# Mutating a minibinder against ribonuclease Z

The binder covers a surface of ribonuclease Z (Rnz) from Nitrososphaerota made of a largely hydrophobic β-sheet patch, its neighbouring loops and a strand near the C-terminus. The target sequence used here may represent a single domain of the enzyme.

Target: MQQGEEVVIENKSIKPSEVMGPNIPGKKIGVSGDTRPTKKLEVFFKNCDYLVFDSTYLDELKEKAIQTLHSTAKEAAVFAKNANVSNLILTHFSARYKDEKVLLDEAKTVHNSVIAANDQLKIDIV

Starting binder, 68 residues: LSELREELVLKLAKAFQSEGYDVIVNEKMLVVISDNSFVFVDLDAIRDEADVERYVESIKRRFRERRQ

Computed backbone of the complex, before any changes:
């Protein structure tokens, strides 16, 4: 499921992998599934205050990211910069990385606000 | 892959919606949204109805907590 398509939860349907959340007073939240960064997605997620995006590999493994239809930490950060995203939230780390800090550090060379998502992480919107 | 998993995810999403939270769902993640915060749920952690019940309580508690 590569393209975003909203479906109604009340009918036992799951929302598509590329979704925008409701605004929390003046805030725009986007959630991407496992994906390659594309220009169409840059338009779709433009000006998000928070964006969750695939960061499976370091850029040194960019060929593997392409082959598996995933993104690198650097690619996610470039995507966020091009889309004018305020806060990038990285997700979907390859199990090969014991510490997601290496992915955070790579992304932070490009984008100034990067967070690693984990289960039950709470983010306070200031 | 799993129709049962989709039912569990819908049950989880509806439980939060019925409590007045907004929810964003995709195939990997559920995001629970309150007035000034949001919490991530890794959907791979949801394997049965006991997990759904546990996560509803756990995440409601996180919205009430102040963290140091």
């Amino acid at each position: 499921m590569q393209q975003g398509e909203e479906v109604v939860i009340e009918n036992k349907s799951i929302k598509p992998s590329e979704v925008m959340g409701p605004n929390i007073p003046g805030k725009k939240i986007g959630v991407s599934g496992d994906t390659r960064p594309t220009k169409k997605l840059e338009v779709f997620f433009k000006n998000c205050d928070y964006l969750v995006f695939d960061s499976t590999y370091l850029d040194e493994l960019k060929e593997k990211a392409i082959q598996t239809l995933h993104s690198t930490a650097k690619e996610a950060a470039v995507f966020a910069k091009n889309a004018n995203v305020s806060n990038l939230i990285l997700t979907h780390f390859s199990a090969r990385y014991k510490d997601e800090k290496v992915l955070l550090d790579e992304a932070k060379t490009v984008h100034n606000s990067v967070i690693a998502a984990n289960d039950q992480l709470k983010i306070d919107i200031v | 892959l799993s129709e049962l998993r989709e039912e569990l995810v819908l049950k989880l999403a509806k439980a939060f919606q019925s409590e007045g939270y907004d929810v964003i769902v995709n195939e990997k993640m559920l995001v629970v949204i309150s007035d000034n915060s949001f919490v991530f749920v890794d959907l791979d952690a949801i394997r049965d109805e006991a997990d759904v019940e546990r996560y509803v309580e756990s995440i409601k508690r996180r919205f009430r907590e102040r963290r140091q």

The binder has two helices and three strands. Its third strand pairs with target residues Q120 to I123 and sets binder F38 and F40 against the hydrophobic patch. All structures and changes in binding described here come from a structure prediction model's assessment of each mutant, not from experiment. Each mutant is built on the incumbent, the best design so far, and compared with it. Mutations always refer to the binder.

## E6L/M29L

Binder E6, in the first helix, has no steady contact, while M29, in the second strand, rests against target V52. The mutant is predicted to bind about as well as the starting design, which remains the incumbent. L6 reaches target V7 and L29 keeps the V52 contact, so leucine seems an adequate substitute for methionine, and the extra contact brings no evident gain.

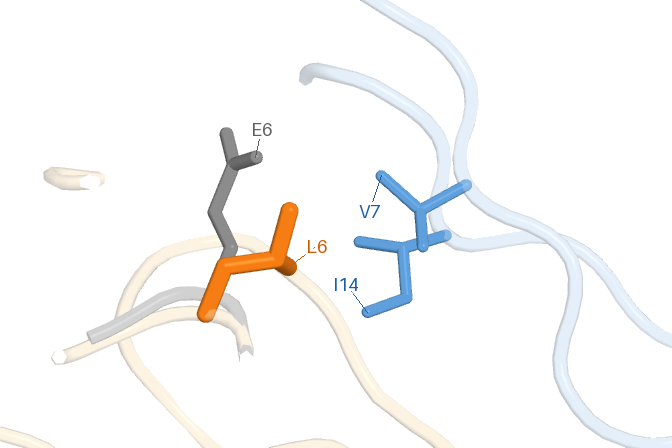
E6L beside target V7 and I14, with the old side chain gray, the new one orange and target residues blue. These views use one predicted model apiece and draw its polar contacts as dashes; the text follows the consensus of the predictions, so the two can differ.

## I33H

In the second strand, binder I33 lies against target P22 and I24. With histidine here, the design is predicted to bind much worse and cannot be placed reliably on the target. A polar ring is probably a poor partner for these two nonpolar side chains.

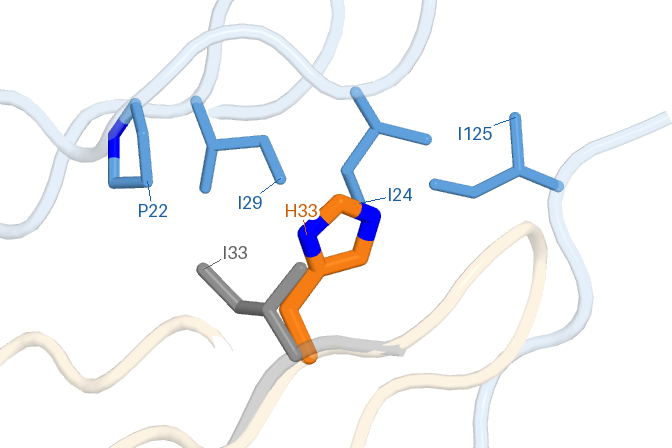
I33H laid onto the incumbent's pose, with target P22, I24, I29 and I125.

## E6R/S37G

Binder E6 has no regular partner, whereas S37, in the third strand, touches target K122. Predicted binding is much worse, and no dependable pose emerges. Glycine may loosen the strand that pairs with the target, although its effect cannot be separated from the charge reversal at position 6.

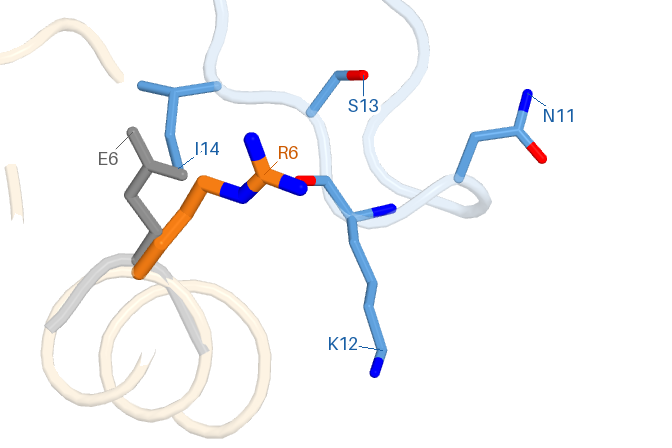
E6R laid onto the incumbent's pose, near target N11, K12, S13 and I14.

## V31F/A45S

Binder V31, in the second strand, grazes the target's own V31, and the loop residue A45 lightly touches target D119. This mutant is also predicted to bind far worse. Its placement is too uncertain to supply an explanation, though a phenylalanine might crowd the interface.

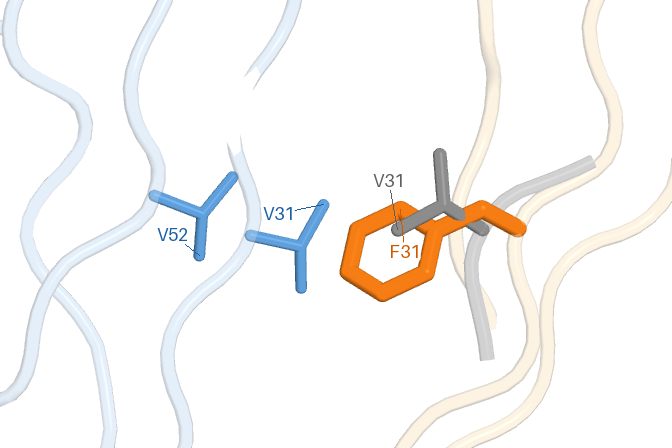
V31F with target V31 and V52.

## N26V/F40I

Binder N26, in the first strand, hydrogen-bonds to the backbone of target S17 and S32. Binder F40 contacts target V52, I89, L121 and I123, while its backbone pairs with Q120 and L121. The mutant is predicted to bind much better and becomes the incumbent.

V26 now lies against target S17, V19 and V31. I40 keeps the backbone bonds but packs only against I89. Binder E27 also gains contacts with target G33 and the D34 backbone, and binder V31 settles against target V31. Both new residues are β-branched and favor strands, and valine may suit its nonpolar neighbours better than asparagine does, but neither mutation can be credited alone.

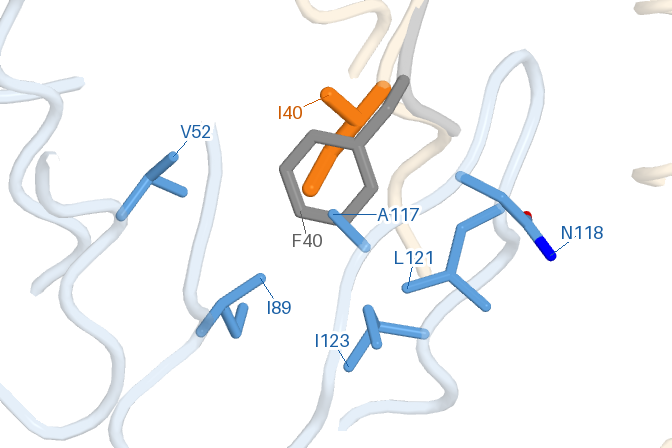
F40I among target V52, I89, L121 and I123.

## I33V/V41L

Binder I33 contacts target P22 and I24, and V41, in the third strand, just reaches target D119 and Q120. The pair is predicted to bind worse than the incumbent. The shorter V33 loses P22. L41 packs against Q120, while binder Y55 stops packing against target D119 and Q120. Either loss could contribute.

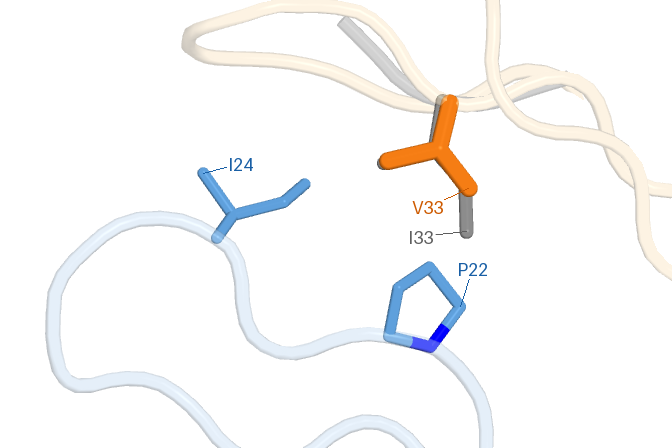
I33V beside target P22 and I24.

## N36R/V41L

Binder N36, in a loop, shares a backbone hydrogen bond with target I125, and V41 sits at the fringe of target D119 and Q120. Together these mutations are predicted to worsen binding. R36 retains the backbone bond and L41 again meets Q120, but binder V26 loses target S17 and binder M29 loses target V31. The two mutants containing V41L cast suspicion on it without isolating it.

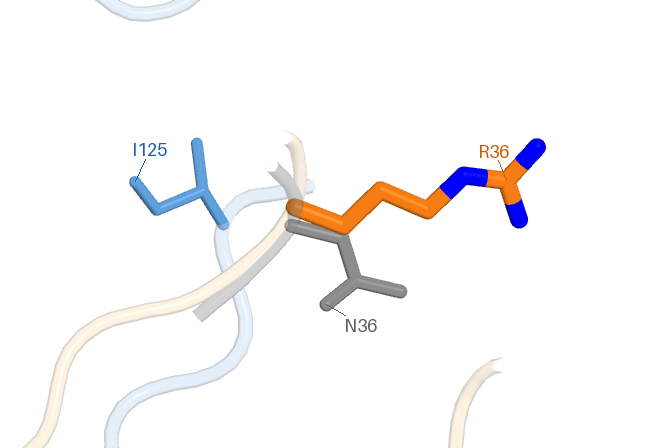
N36R next to target I125.

## E6V/Q17T

Both positions lie in the first helix, where E6 makes no lasting contact and Q17 touches target V8. Predicted binding is essentially unchanged, and the incumbent stays. Neither V6 nor T17 holds a steady contact, which suggests that the V8 contact contributes little.

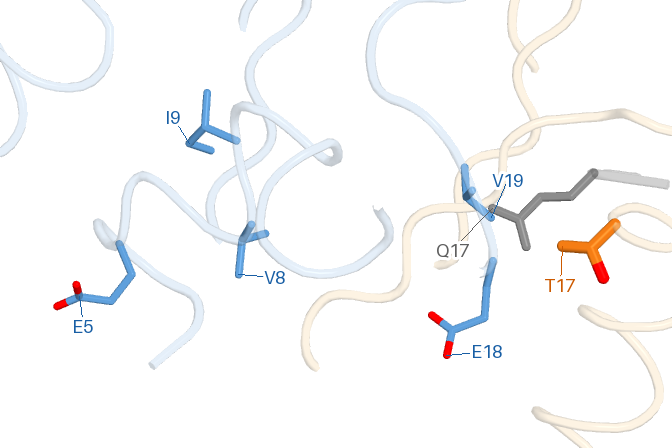
Q17T near target V8, I9, E18 and V19.

## R66P

Binder R66 sits in the tail after the second helix, without a steady partner on the target. The proline mutant is predicted to bind much better, and R66P joins N26V/F40I in the incumbent.

P66 itself only brushes target K122 and D124, but its neighbours gain contacts. Binder R67 packs against target D124 and hydrogen-bonds to the I125 backbone, and the backbone of binder Q68 bonds to D124. Proline restricts backbone rotation, so it probably holds the tail where these contacts can form.

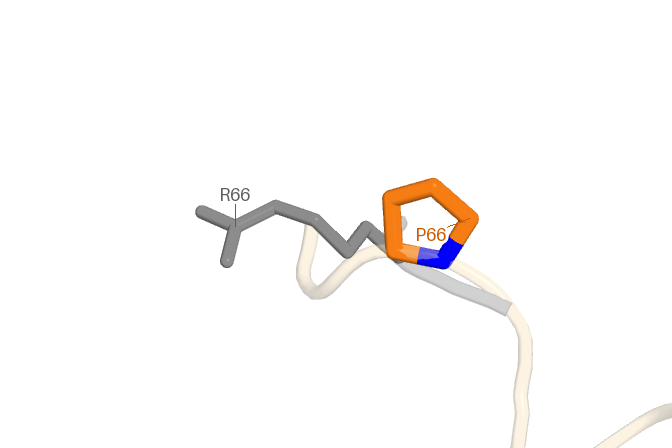
R66P, with no target residue close enough to be drawn.

## S34G/N36R

In the loop before the third strand, S34 skims target I24 and I125, and N36 bonds to the I125 backbone. The mutant is predicted to bind worse. R36 keeps that bond, but G34 has no steady contact, and binder I24, M29 and I33 each lose a nonpolar partner. A more flexible loop may unsettle the strands, though the arginine could share the blame.

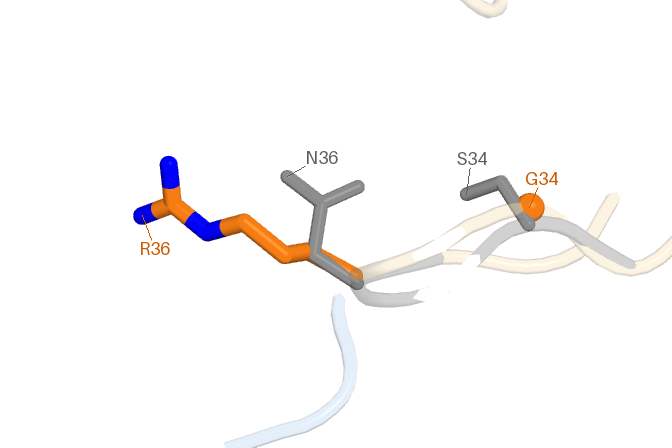
S34G/N36R with the old binder laid onto the new pose and no target residue near enough to draw.

## Q17L/E65D

Binder Q17 now makes only slight contact with target I9, while the backbone of E65, in the tail, hydrogen-bonds to target K122. The result is much worse predicted binding. L17 finds no steady partner. D65 preserves the backbone bond, yet binder R67 and Q68 lose their hold on target D124 and I125. Proximity makes E65D the likelier cause, although Q17L is not excluded.

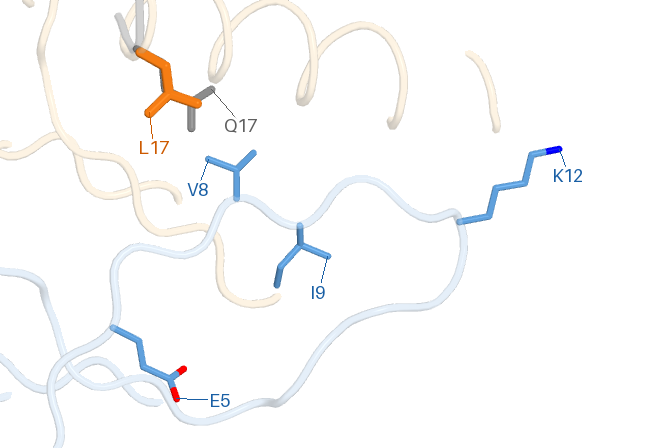
Q17L with target E5, V8, I9 and K12.

## S34P/D42E

Binder S34 lightly touches target I24 and I125. D42, in the third strand, rests against target D119 and bonds to it through its own backbone. This mutant is predicted to bind far worse. P34 has no steady contact and E42 keeps both interactions, but the pose shifts, separating binder D22 and I33 from target P22 and binder V26 from target V19. Either a stiffened loop or the longer acidic side chain might drive the shift.

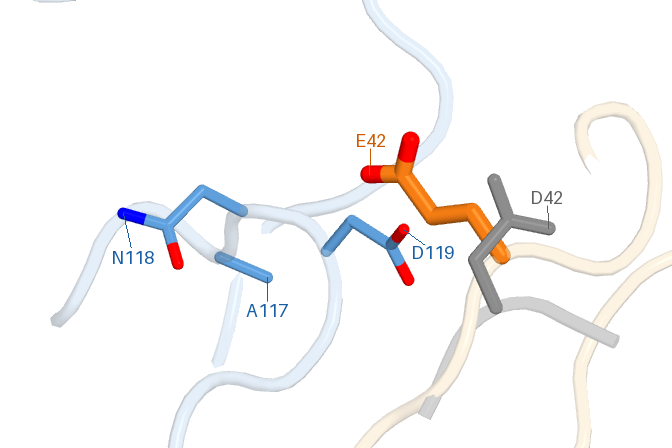
D42E beside target A117, N118 and D119.

## R67N

Binder R67 lies along target D124 and hydrogen-bonds to the backbone of target I125. Replacing it is predicted to make binding much worse. N67 bonds to target D124 and the K122 backbone instead, and binder Q68 loses its bond to D124. The new hydrogen bonds apparently cannot replace arginine's reach or its positive charge beside an acidic residue.

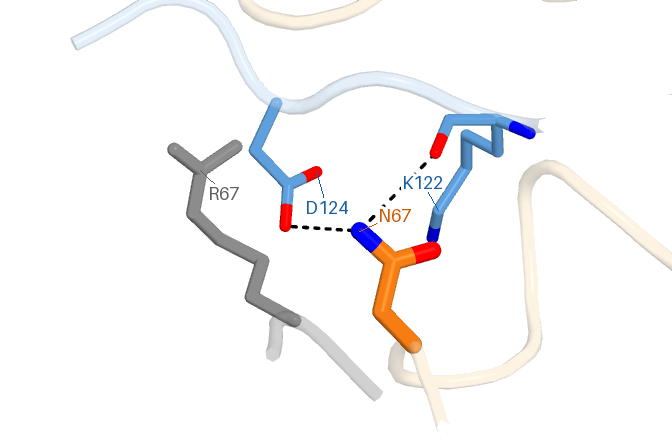
R67N with target K122 and D124, the old binder laid onto the new pose.

## V23A/R67K

Binder V23, in the first strand, has no steady target contact, while R67 engages target D124 and I125. The mutant is predicted to bind much worse. K67 still touches D124 but lacks the bond to I125, and binder Y55 loses its hydrogen bond to target D119. Positive charge alone may be insufficient at position 67, although V23A could also weaken the binder's fold.

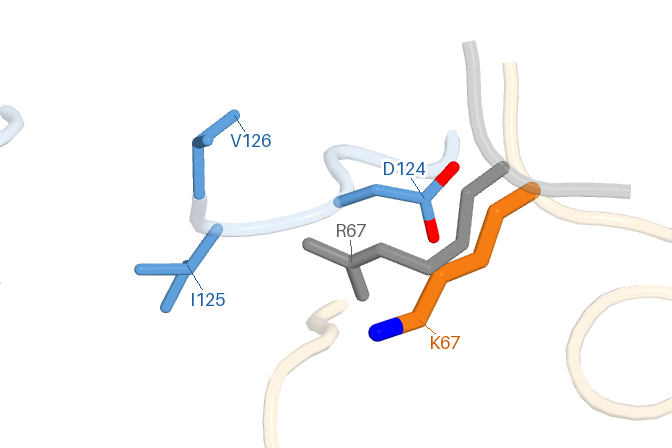
R67K beside target D124, I125 and V126.

## L10Q/K14D

In the first helix, L10 leans on target I9, and K14 has no steady partner in the incumbent. The mutant is predicted to bind about equally well and is not carried forward. Neither new residue makes a lasting contact, while binder I33 picks up target I29. These helix positions appear to matter little to the interface.

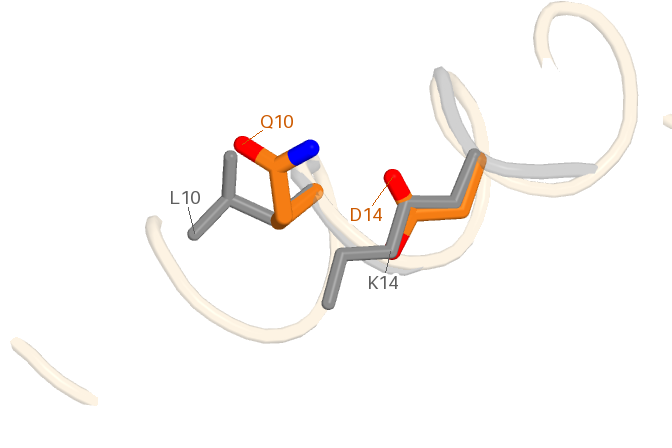
L10Q/K14D with the old binder laid onto the new pose and no target residue within drawing range.

## V41L

Binder V41, in marginal contact with target D119 and Q120, now changes alone. The mutant is predicted to bind far worse. L41 and binder I59 gain packing against Q120, but binder R62 loses it, and binder S37 loses target K122. The larger, less strand-favoring leucine probably disturbs the arrangement around Q120, which may also help explain the earlier double mutants containing it.

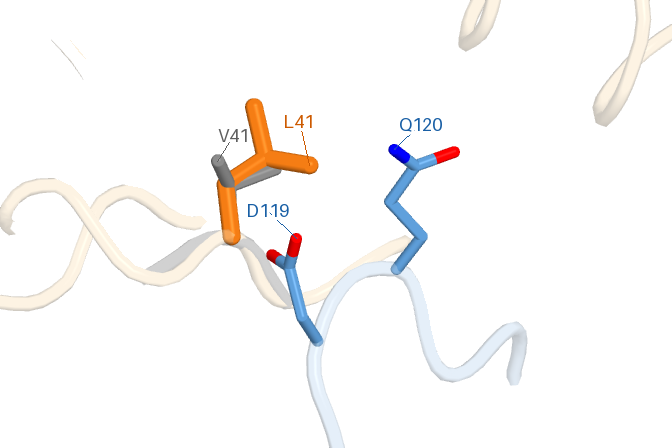
V41L next to target D119 and Q120.

## E65R

Binder E65 hydrogen-bonds through its backbone to target K122. With its charge reversed, the design is predicted to bind much worse. R65 puts a positive charge close to K122, and binder R67 loses its contacts with target D124 and I125. Repulsion plausibly displaces the tail. However, Q17L/E65D keeps the negative charge and also loses these contacts, so side-chain length may matter too.

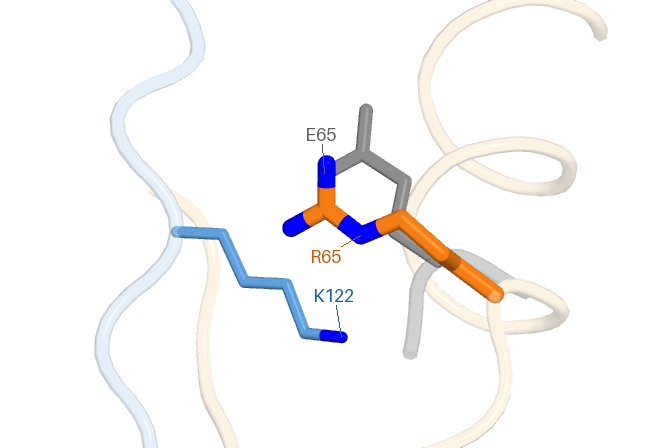
E65R near target K122, the old binder laid onto the new pose.

## N26V/F40I/R66P

The best design overall carries these three mutations and is predicted to bind much better than the starting binder, with a confidently modelled interface.

Final binder: LSELREELVLKLAKAFQSEGYDVIVVEKMLVVISDNSFVIVDLDAIRDEADVERYVESIKRRFREPRQ

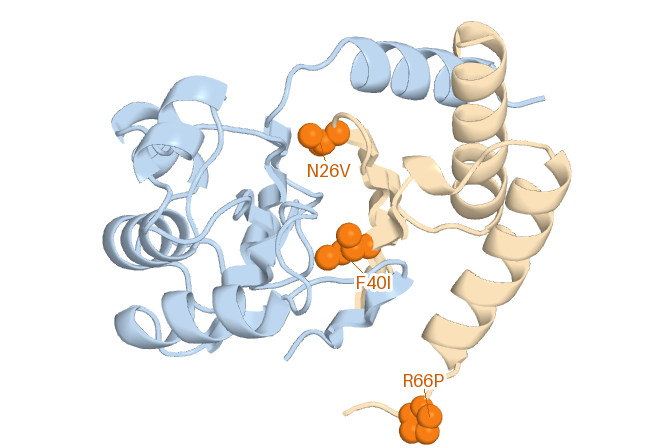
The final complex, with the target pale blue, the binder pale orange and the side chains of N26V/F40I/R66P as orange spheres.

The predictions favor a binder that pairs its backbone with target Q120 to I125 through positions 36, 38 and 40, and covers the adjacent hydrophobic patch with nonpolar side chains. On the binder, these are F38, the jointly introduced V26 and I40, valine at 31, isoleucine at 33, and methionine or leucine at 29. Binder Y55, S58 and R62 add hydrogen bonds around target D119 and Q120, where valine at binder position 41 is preferred to leucine. In the tail, the favored arrangement is glutamate at 65 near target K122, proline at 66, and arginine at 67 reaching target D124 and I125.

Binder positions 6, 10, 14 and 17 accept some changes without predicted gain. The predictions argue against histidine at 33, leucine at 41, arginine at 65 and asparagine at 67. Less conclusively, because these changes occur only in pairs, they also disfavor a bulky ring at 31, glycine or proline at 34, arginine at 36, glycine at 37, aspartate at 65 and lysine at 67.